A nanobody at the surface of a bacterial PilZ domain

The starting design was a nanobody of 118 residues, set against a bacterial PilZ domain-containing protein, of which the sequence used may be a single domain. Nothing here was measured by experiment: the structures and the effects on binding are all computational predictions.

Target sequence: MELETDMERRWSDRLHVALDAVLLPQDSPLERCRTRDIGLEGAFLCTRQPRFRTGTRLDVEFLVPRDGELARRCLPALVIHHAEDGLGVMFLAFDQQTFRSIEELVYGTASLRLGAGN

Starting nanobody: QVQLQESGGGLVQAGGSLRLSCAGSGRFSEVNAVAWFRQAPGKEREFVSSIRFDVGRTVYRDSVKGRFTIARDNAANAVYLQMNSLKPEDTAVYYCAAIDYREAEVYWGQGTQVTVSS

A model of the two together, with the target as the first chain:
């Protein structure tokens, strides 16, 4: 069993889910938004007319379900592309707690088959 | 602190190939990822490709998938971008960016010009 092989596979998985999120830029007010999808490598964040240029470093804070509660997870990210309805970010770093929270969300929610139309 | 030097740019005909190099010095061994960006005159900077060092995960802008390949040479403290099947719309200054997880810092190189003639 090789952890690196499992992590490589899991890095490409995306969960289509609308999590409450906050964009925390260094030099401007925070912005509330929601995810369109999230995975171990990054997320797509729904925001109209995104104002952050590609290459912008910002923090993203997510409210992630955990054991019937909401856990606040924050991690640095880099804006890597734009769309009219949002922006894609690459997560720059993980601590173990945040990595486990996203991993549990992606695989736990996939087991629940969120495609049931919520 | 991390210093980056791009090289390998130049003039090439459409359909041709170039290999860009991003050579790192200073505390490059502490960097967690390298990304390539590009900027054409009068346009916004855009993401091209990235590689995360911990798991070897690569990401590509859709318009370059299948044509560009990013790879790390840990022994040389370098990251390469192999660019094949080049098109005039690939013309830009290409920048590498090194990402330091612990400091939440992004370090930029000075850029290398790529010009693809039709």
């Amino acid at each position: 069993m090789e952890l690196e092989t499992d992590m490589e596979r899991r890095w490409s998985d995306r969960l289509h889910v609308a999590l409450d999120a906050v964009l925390l830029p260094q030099d401007s007010p925070l912005e509330r938004c929601r995810t369109r999808d999230i995975g171990l490598e990054g997320a797509f964040l729904c925001t109209r007319q995104p104002r952050f240029r590609t290459g912008t470093r910002l923090d993203v804070e997510f409210l992630v379900p955990r054991d019937g509660e909401l856990a606040r997870r924050c991690l640095p990210a880099l804006v890597i592309h734009h769309a009219e309805d949002g922006l894609g970010v690459m997560f720059l770093a993980f601590d173990q707690q945040t990595f486990r929270s996203i991993e549990e969300l992606v695989y736990g929610t996939a087991s629940l088959r969120l495609g049931a139309g919520n | 602190q991390v210093q980056l030097q791009e090289s390998g740019g130049g003039l090439v005909q459409a359909g041709g190939s170039l290999r860009l190099s991003c050579a790192g010095s200073g505390r490059f061994s502490e960097v967690n990822a390298v990304a390539w960006f590009r900027q054409a005159p009068g346009k916004e900077r855009e993401f091209v490709s990235s590689i995360r060092f911990d798991v070897g995960r690569t990401v590509y802008r859709d318009s370059v998938k299948g044509r560009f390949t990013i790879a790390r040479d840990n022994a040389a403290n370098a990251v390469y971008l192999q660019m094949n099947s080049l098109k005039p719309e690939d013309t830009a200054v290409y920048y590498c960016a090194a990402i330091d997880y612990r400091e939440a810092e992004v370090y930029w190189g000075q850029g290398t010009q790529v010009t693809v003639s039709s």

Residues are numbered sequentially along each chain, without an antibody numbering scheme. The binder met the target with its framework and with its CDR2 and CDR3 loops. From the framework, F37 lay against target T54, G55 and L78, F47 against I80, and W108 against G55. In CDR2, R52, V55 and R57 gathered around target W11, with V55 also reaching M7, and R57 touching S12 and forming a salt bridge to E41. In CDR3, I99 rested on target L92 and Y101 on A93. The target has an R57 of its own, which met the side chain of binder V106 and hydrogen bonded to the backbone of binder A104. Each round made one swap in the working design, the best binder up to that point.

The first round tried N32→F in CDR1, where the asparagine had no steady contact with the target. The swap yielded a binder predicted to grip the target far less firmly than the working design. The variant had no reliable pose, so its contacts could not be read. A large hydrophobic ring in place of a small polar group may have disturbed the loop or crowded its neighbors.

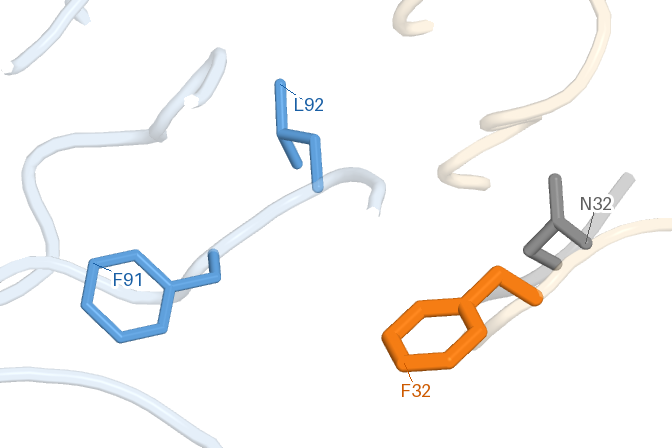
Binder N32→F near target F91 and L92, with the old side chain in gray, the new one in orange and target residues in blue. Here and below, any dashes link polar atoms that lie close in one sampled model; the text follows the consensus of the predictions, so the two can differ.

Round two made the swap V106→Y in CDR3, at a valine that lay against target R57. This left the nanobody a much weaker binder by prediction, with no dependable placement on the target. Tyrosine can stack on arginine, but it is much longer than valine, and the space here probably suited the compact side chain.

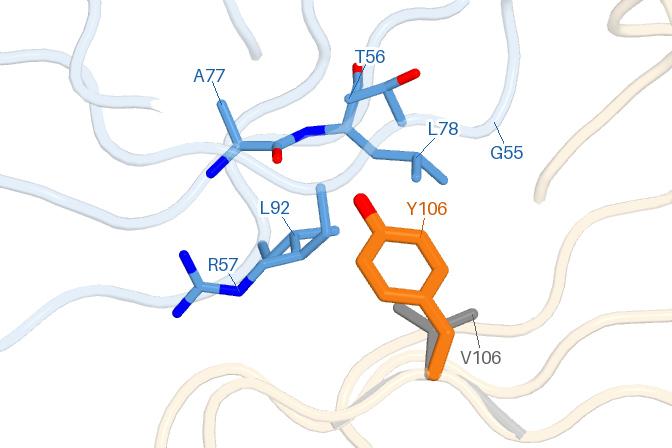
Binder V106→Y, superimposed on the earlier pose, among target G55, R57, L78 and L92.

Round three turned to CDR2 with R52→T, replacing an arginine that rested on target W11. Set against the working design, the variant was computed to bind more weakly, and its position on the target was uncertain. Arginine can lay its long chain and flat, charged tip against a tryptophan ring. In this arrangement, threonine may have been unable to make up for that contact.

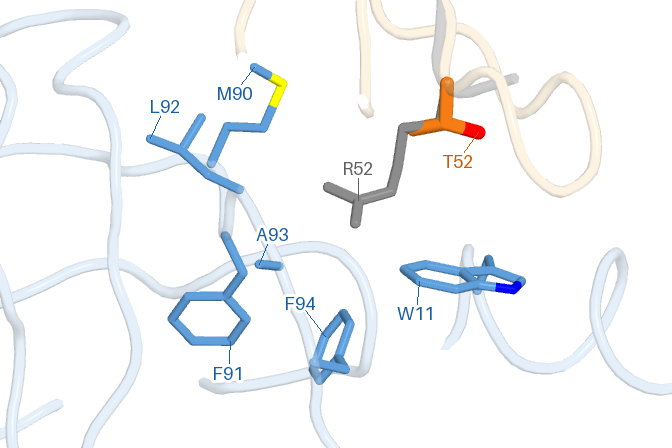
Binder R52→T, superimposed on the earlier pose, with target W11 and M90 through F94.

In round four, R52→P exchanged the same arginine, on target W11, for proline. The resulting binder was expected to hold the target less avidly than the working design. Again no clear pose emerged. Besides giving up the arginine's reach, proline restricts the backbone and lacks an amide hydrogen, which may have altered the shape of CDR2.

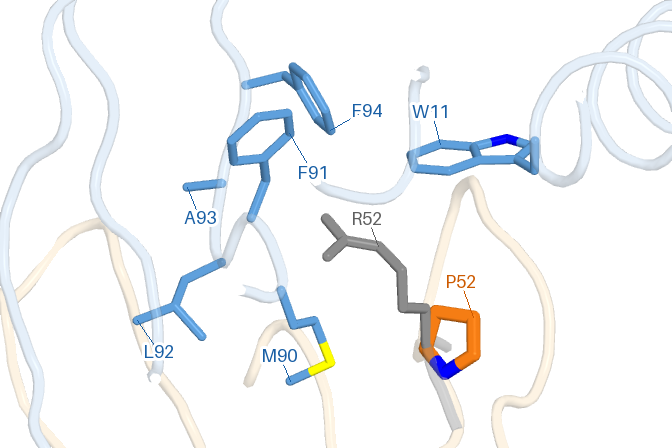
Binder R52→P, superimposed on the earlier pose, beside target W11 and M90 through F94.

Round five tried R52→M, putting a long, flexible, uncharged side chain where the arginine met target W11. It yielded a binder with a weaker predicted grip and no trustworthy pose. Length alone was evidently not enough to stand in for arginine in the starting design.

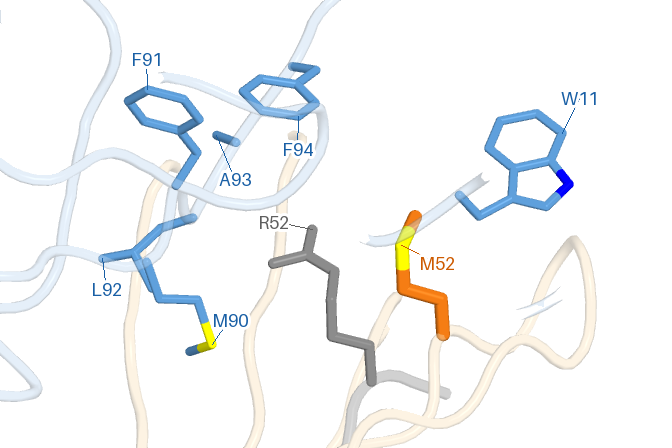
Binder R52→M alongside target W11 and M90 through F94.

Round six made A104→W in CDR3, where the alanine's backbone hydrogen bonded to target R57. The swap left a weaker binder in the prediction, and the complex could not be modelled with confidence. A backbone bond needs no particular side chain, but it does need the loop in place, and this version of CDR3 may have shifted to accommodate the bulky indole.

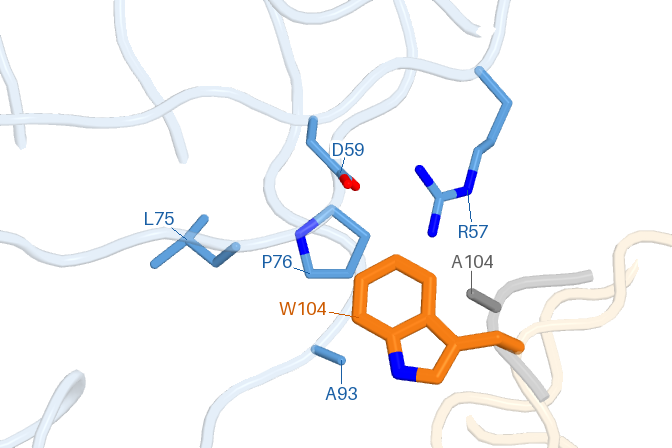
Binder A104→W, superimposed on the earlier pose, with target R57, D59, L75, P76 and A93.

Round seven introduced S50→Q in CDR2, at a serine that only grazed target M90. Compared with the working design, the variant was predicted to bind more weakly. It found no settled pose. The serine's light contact did not necessarily mean spare room, and a longer polar group may have fitted poorly beside the methionine.

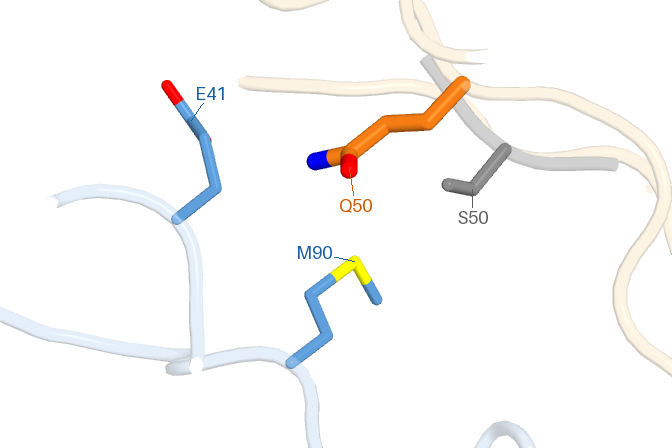
Binder S50→Q with target E41 and M90.

Round eight gave that serine, at the edge of target M90, a charged replacement with S50→E. This binder was expected to attach less avidly than the working design, and it too lacked a reliable pose. Glutamine and glutamate are nearly the same size, so their shared result suggested trouble with length or polarity more than with charge alone.

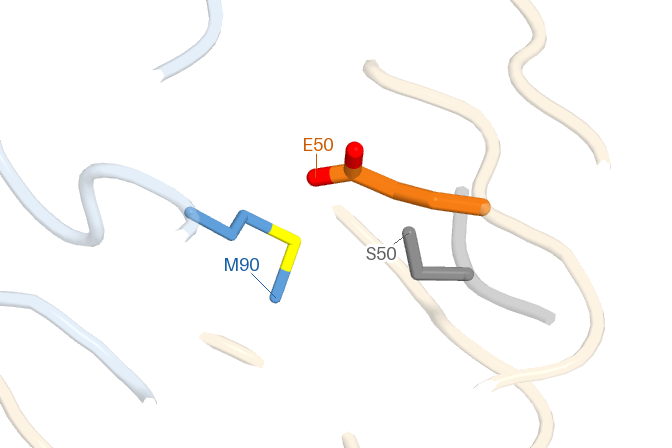
Binder S50→E next to target M90.

Round nine tried Y101→W in CDR3, where the tyrosine lay on target A93. The swap yielded a binder predicted to grip about as firmly as the working design, and it was not kept. The tryptophan spread across target L92, A93 and F94. Elsewhere, binder F37 gained target I80 but left G55, V106 reached target L78, and R52 formed a salt bridge with target E41, while binder R57 came off W11. The gains and losses may simply have cancelled.

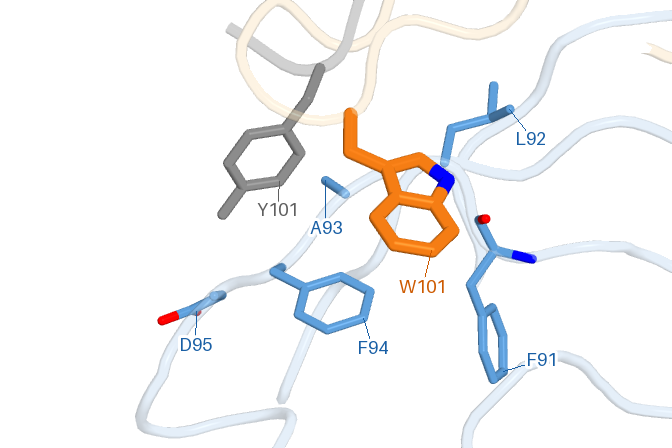
Binder Y101→W with the target stretch from F91 to D95.

Round ten made E103→D, shortening a CDR3 glutamate that had no steady target contact. This left a stronger binder by prediction, and the variant became the working design. The aspartate only brushed target R57, too slight a contact to explain the gain. Holding the same charge closer to the backbone may have steadied the loop.

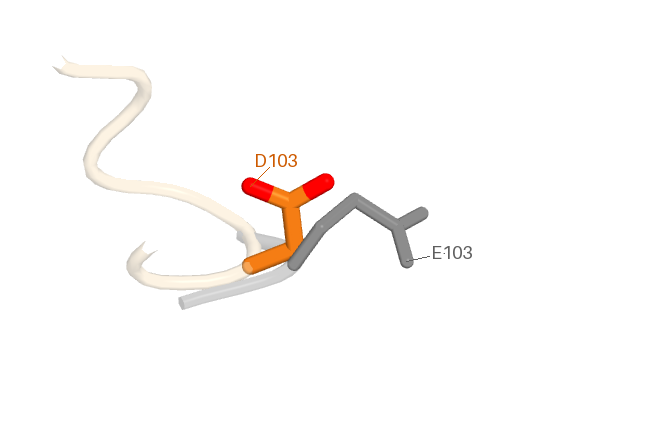
Binder E103→D, with no target residue close enough to be drawn.

Round eleven applied N32→F to the design now carrying D103, in which the asparagine still made no lasting contact with the target. The variant was computed to bind far more weakly than the working design and had no credible pose. Whatever hindered the ring in CDR1, the shorter acid in CDR3 had apparently not relieved it.

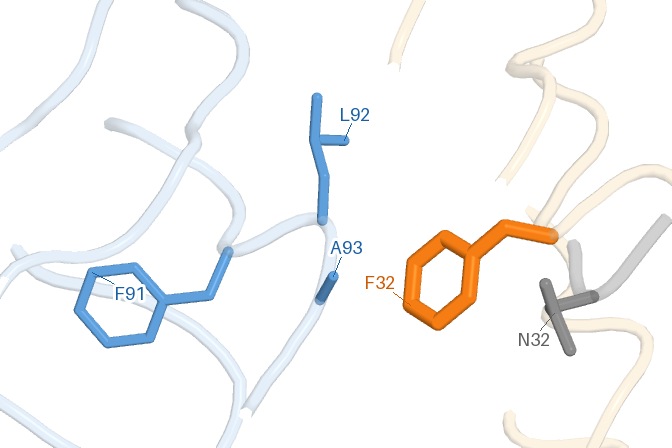
Binder N32→F with target F91, L92 and A93.

Round twelve tried R52→F, setting an aromatic ring where the arginine lay against target W11. The binder was expected to hold on much less avidly than the working design, and its placement was unresolved. Aromatic rings often pair well, but a broad, rigid phenyl group may not have fitted the space that the flexible arginine occupied.

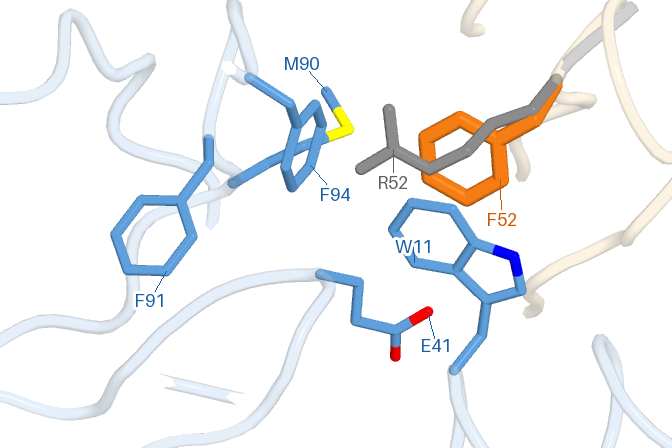
Binder R52→F, superimposed on the earlier pose, with target W11, E41, M90, F91 and F94.

Round thirteen made D103→Y, replacing the aspartate that brushed target R57. It yielded a binder with a weaker predicted grip. The tyrosine found no steady partner, although binder R57 picked up a packing contact with target E41. Position 103 seemed to favor a short acid, whether for the loop's shape or for its nearness to the target's arginine.

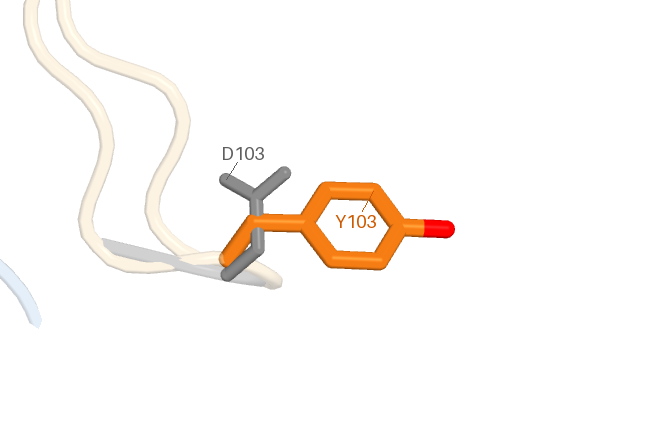
Binder D103→Y, with no target residue near enough to appear.

Round fourteen tried E105→D at another CDR3 glutamate without a steady target contact. The swap left the nanobody a stronger binder in the model and was carried forward with D103. The aspartate lightly touched target Q26, binder Y101 gained a contact with target P76, and binder R52 left W11. These scattered changes suggested that the binder had settled a little differently, though none clearly accounted for the improvement.

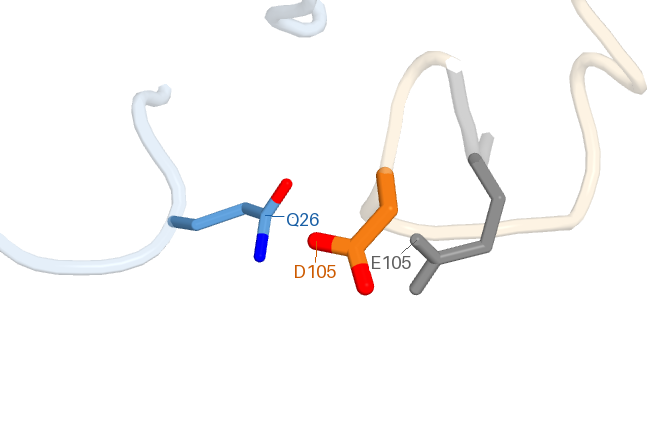
Binder E105→D near target Q26, with the earlier binder superimposed on the variant's pose.

Round fifteen made A104→Y between the two aspartates, where the alanine now rested on target Q26. The variant was predicted to bind more tightly than the working design and took its place. The tyrosine lay against target R57, plausibly offering its aromatic face to the positively charged side chain. Tryptophan had fared worse here, but it is larger and was tried between glutamates. Either the ring or the surrounding loop could have made the difference.

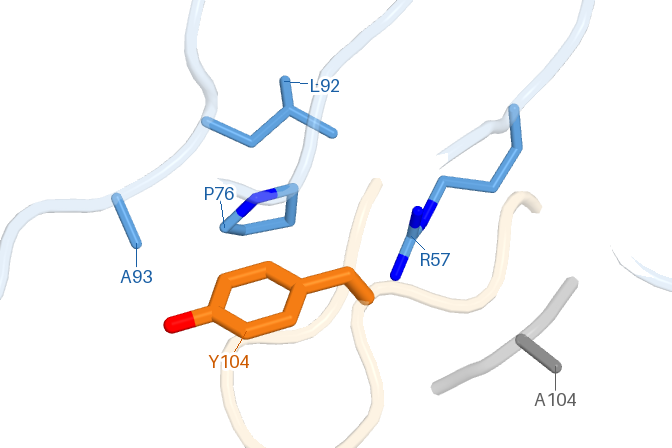
Binder A104→Y with target R57, P76, L92 and A93, the earlier binder superimposed on the variant's pose.

Round sixteen applied N32→F to this design, in which the asparagine just reached target L92. The binder was expected to attach less avidly than the working design. This time there was a pose to read: the phenylalanine sat against L92, but binder Y104 lost its contact with target R57. The new hydrophobic contact may have come at the expense of a more useful one in CDR3.

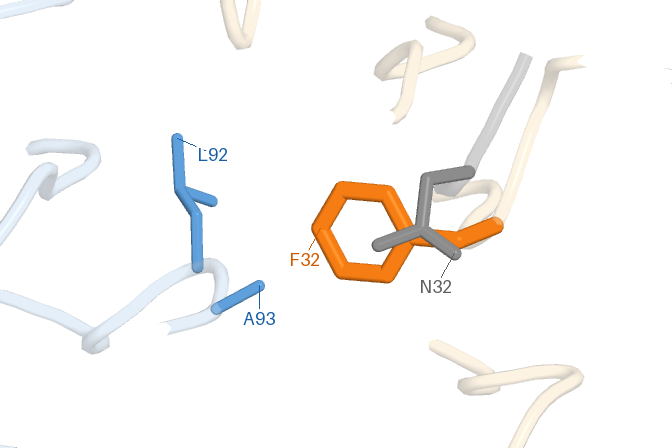
Binder N32→F beside target L92 and A93.

Round seventeen tried D54→T at a CDR2 aspartate with no steady target contact. It yielded a binder predicted to grip about as firmly, and the working design stayed as it was. The threonine found no partner either. Binder E44 gained a hydrogen bond to target H82, and R52 one to the backbone of target E41. Binder R45 lost its bond to the backbone of target T54, while D103 and Y104 lost their hold on target R57. The charge at position 54 appeared to matter little overall.

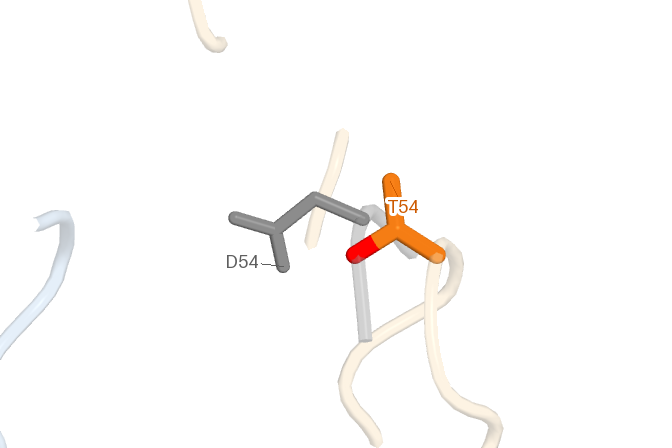
Binder D54→T, with no target residue within drawing range.

Round eighteen made R52→I. By now the arginine hydrogen bonded to the backbone of target F91 and lay against L92. The swap left a roughly equal binder by prediction and was not adopted. Isoleucine nestled against target M90 and L92, binder F47 also reached M90, and binder R57 took over the bond to F91. In exchange, binder R57 lost its salt bridge to target E41, V55 left W11, and I99 left L92. Arginine was therefore replaceable here, though the earlier swaps at this position were made in other designs, so isoleucine's shape could not take sole credit.

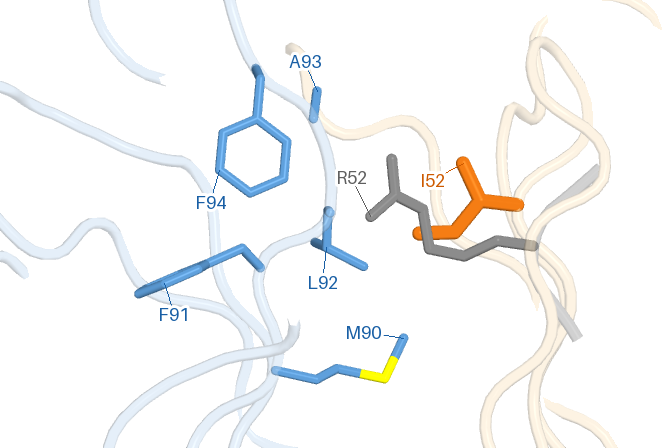
Binder R52→I with the target stretch from M90 to F94.

Round nineteen tried R57→Q in the binder's CDR2, where the arginine formed salt bridges with target E8 and E41 and rested on W11. Against the working design, the variant was computed to bind far more weakly. Glutamine still touched W11 and E41, but the salt bridges were gone. This acidic patch most likely needed a positive charge, and contact alone was a poor substitute.

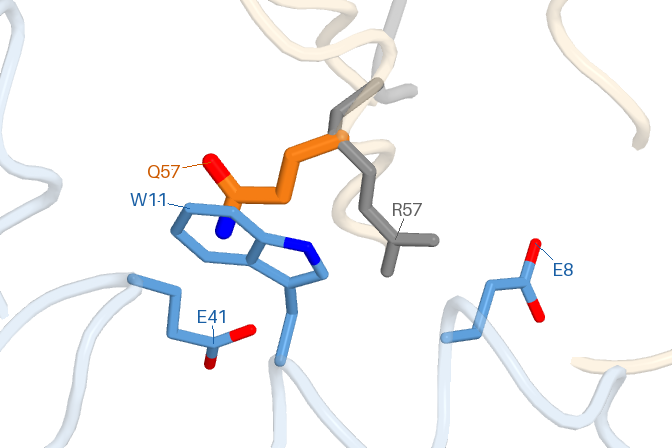
Binder R57→Q with target E8, W11 and E41.

The best design overall was the one from round fifteen, carrying E103→D, A104→Y and E105→D. It was predicted to bind far better than the starting nanobody, with a confidently modelled interface.

Final nanobody: QVQLQESGGGLVQAGGSLRLSCAGSGRFSEVNAVAWFRQAPGKEREFVSSIRFDVGRTVYRDSVKGRFTIARDNAANAVYLQMNSLKPEDTAVYYCAAIDYRDYDVYWGQGTQVTVSS

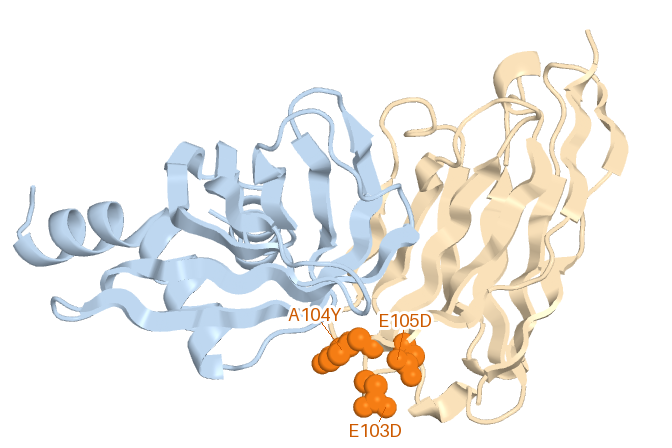
The whole final complex, with the target in pale blue, the binder in pale orange and the side chains that differ from the start as orange spheres.

For this target, the predictions favored a binder that answered both of its oppositely charged sites. At target E8, W11 and E41, they favored a long, positively charged side chain, supplied by binder R57, with V55 also covering the tryptophan. At target R57, they favored a tyrosine at binder position 104 flanked by short acids, with D103 bonding to the arginine through its backbone.

Along target M90 to L92, the favored design placed a small serine at binder position 50, I99 against the leucine, and arginine at 52, where isoleucine did about as well in the finished design. Its framework aromatics F37, F47 and W108 covered target T54, G55, L78 and I80, while E44 paired with target R53 and R45 bonded to the backbone of T54. Those framework positions were never varied, so their individual worth remained untested.

The predictions argued against neutralizing binder R57, against longer polar side chains at 50, and against phenylalanine at 32 or tyrosine at 103 or 106. Threonine, proline, methionine and phenylalanine at 52, and tryptophan at 104, were also disfavored in the designs where they were tried. Added bulk paid off only where a ring lay against the target's arginine, and the other predicted gains came from shortening an acidic side chain by a single carbon.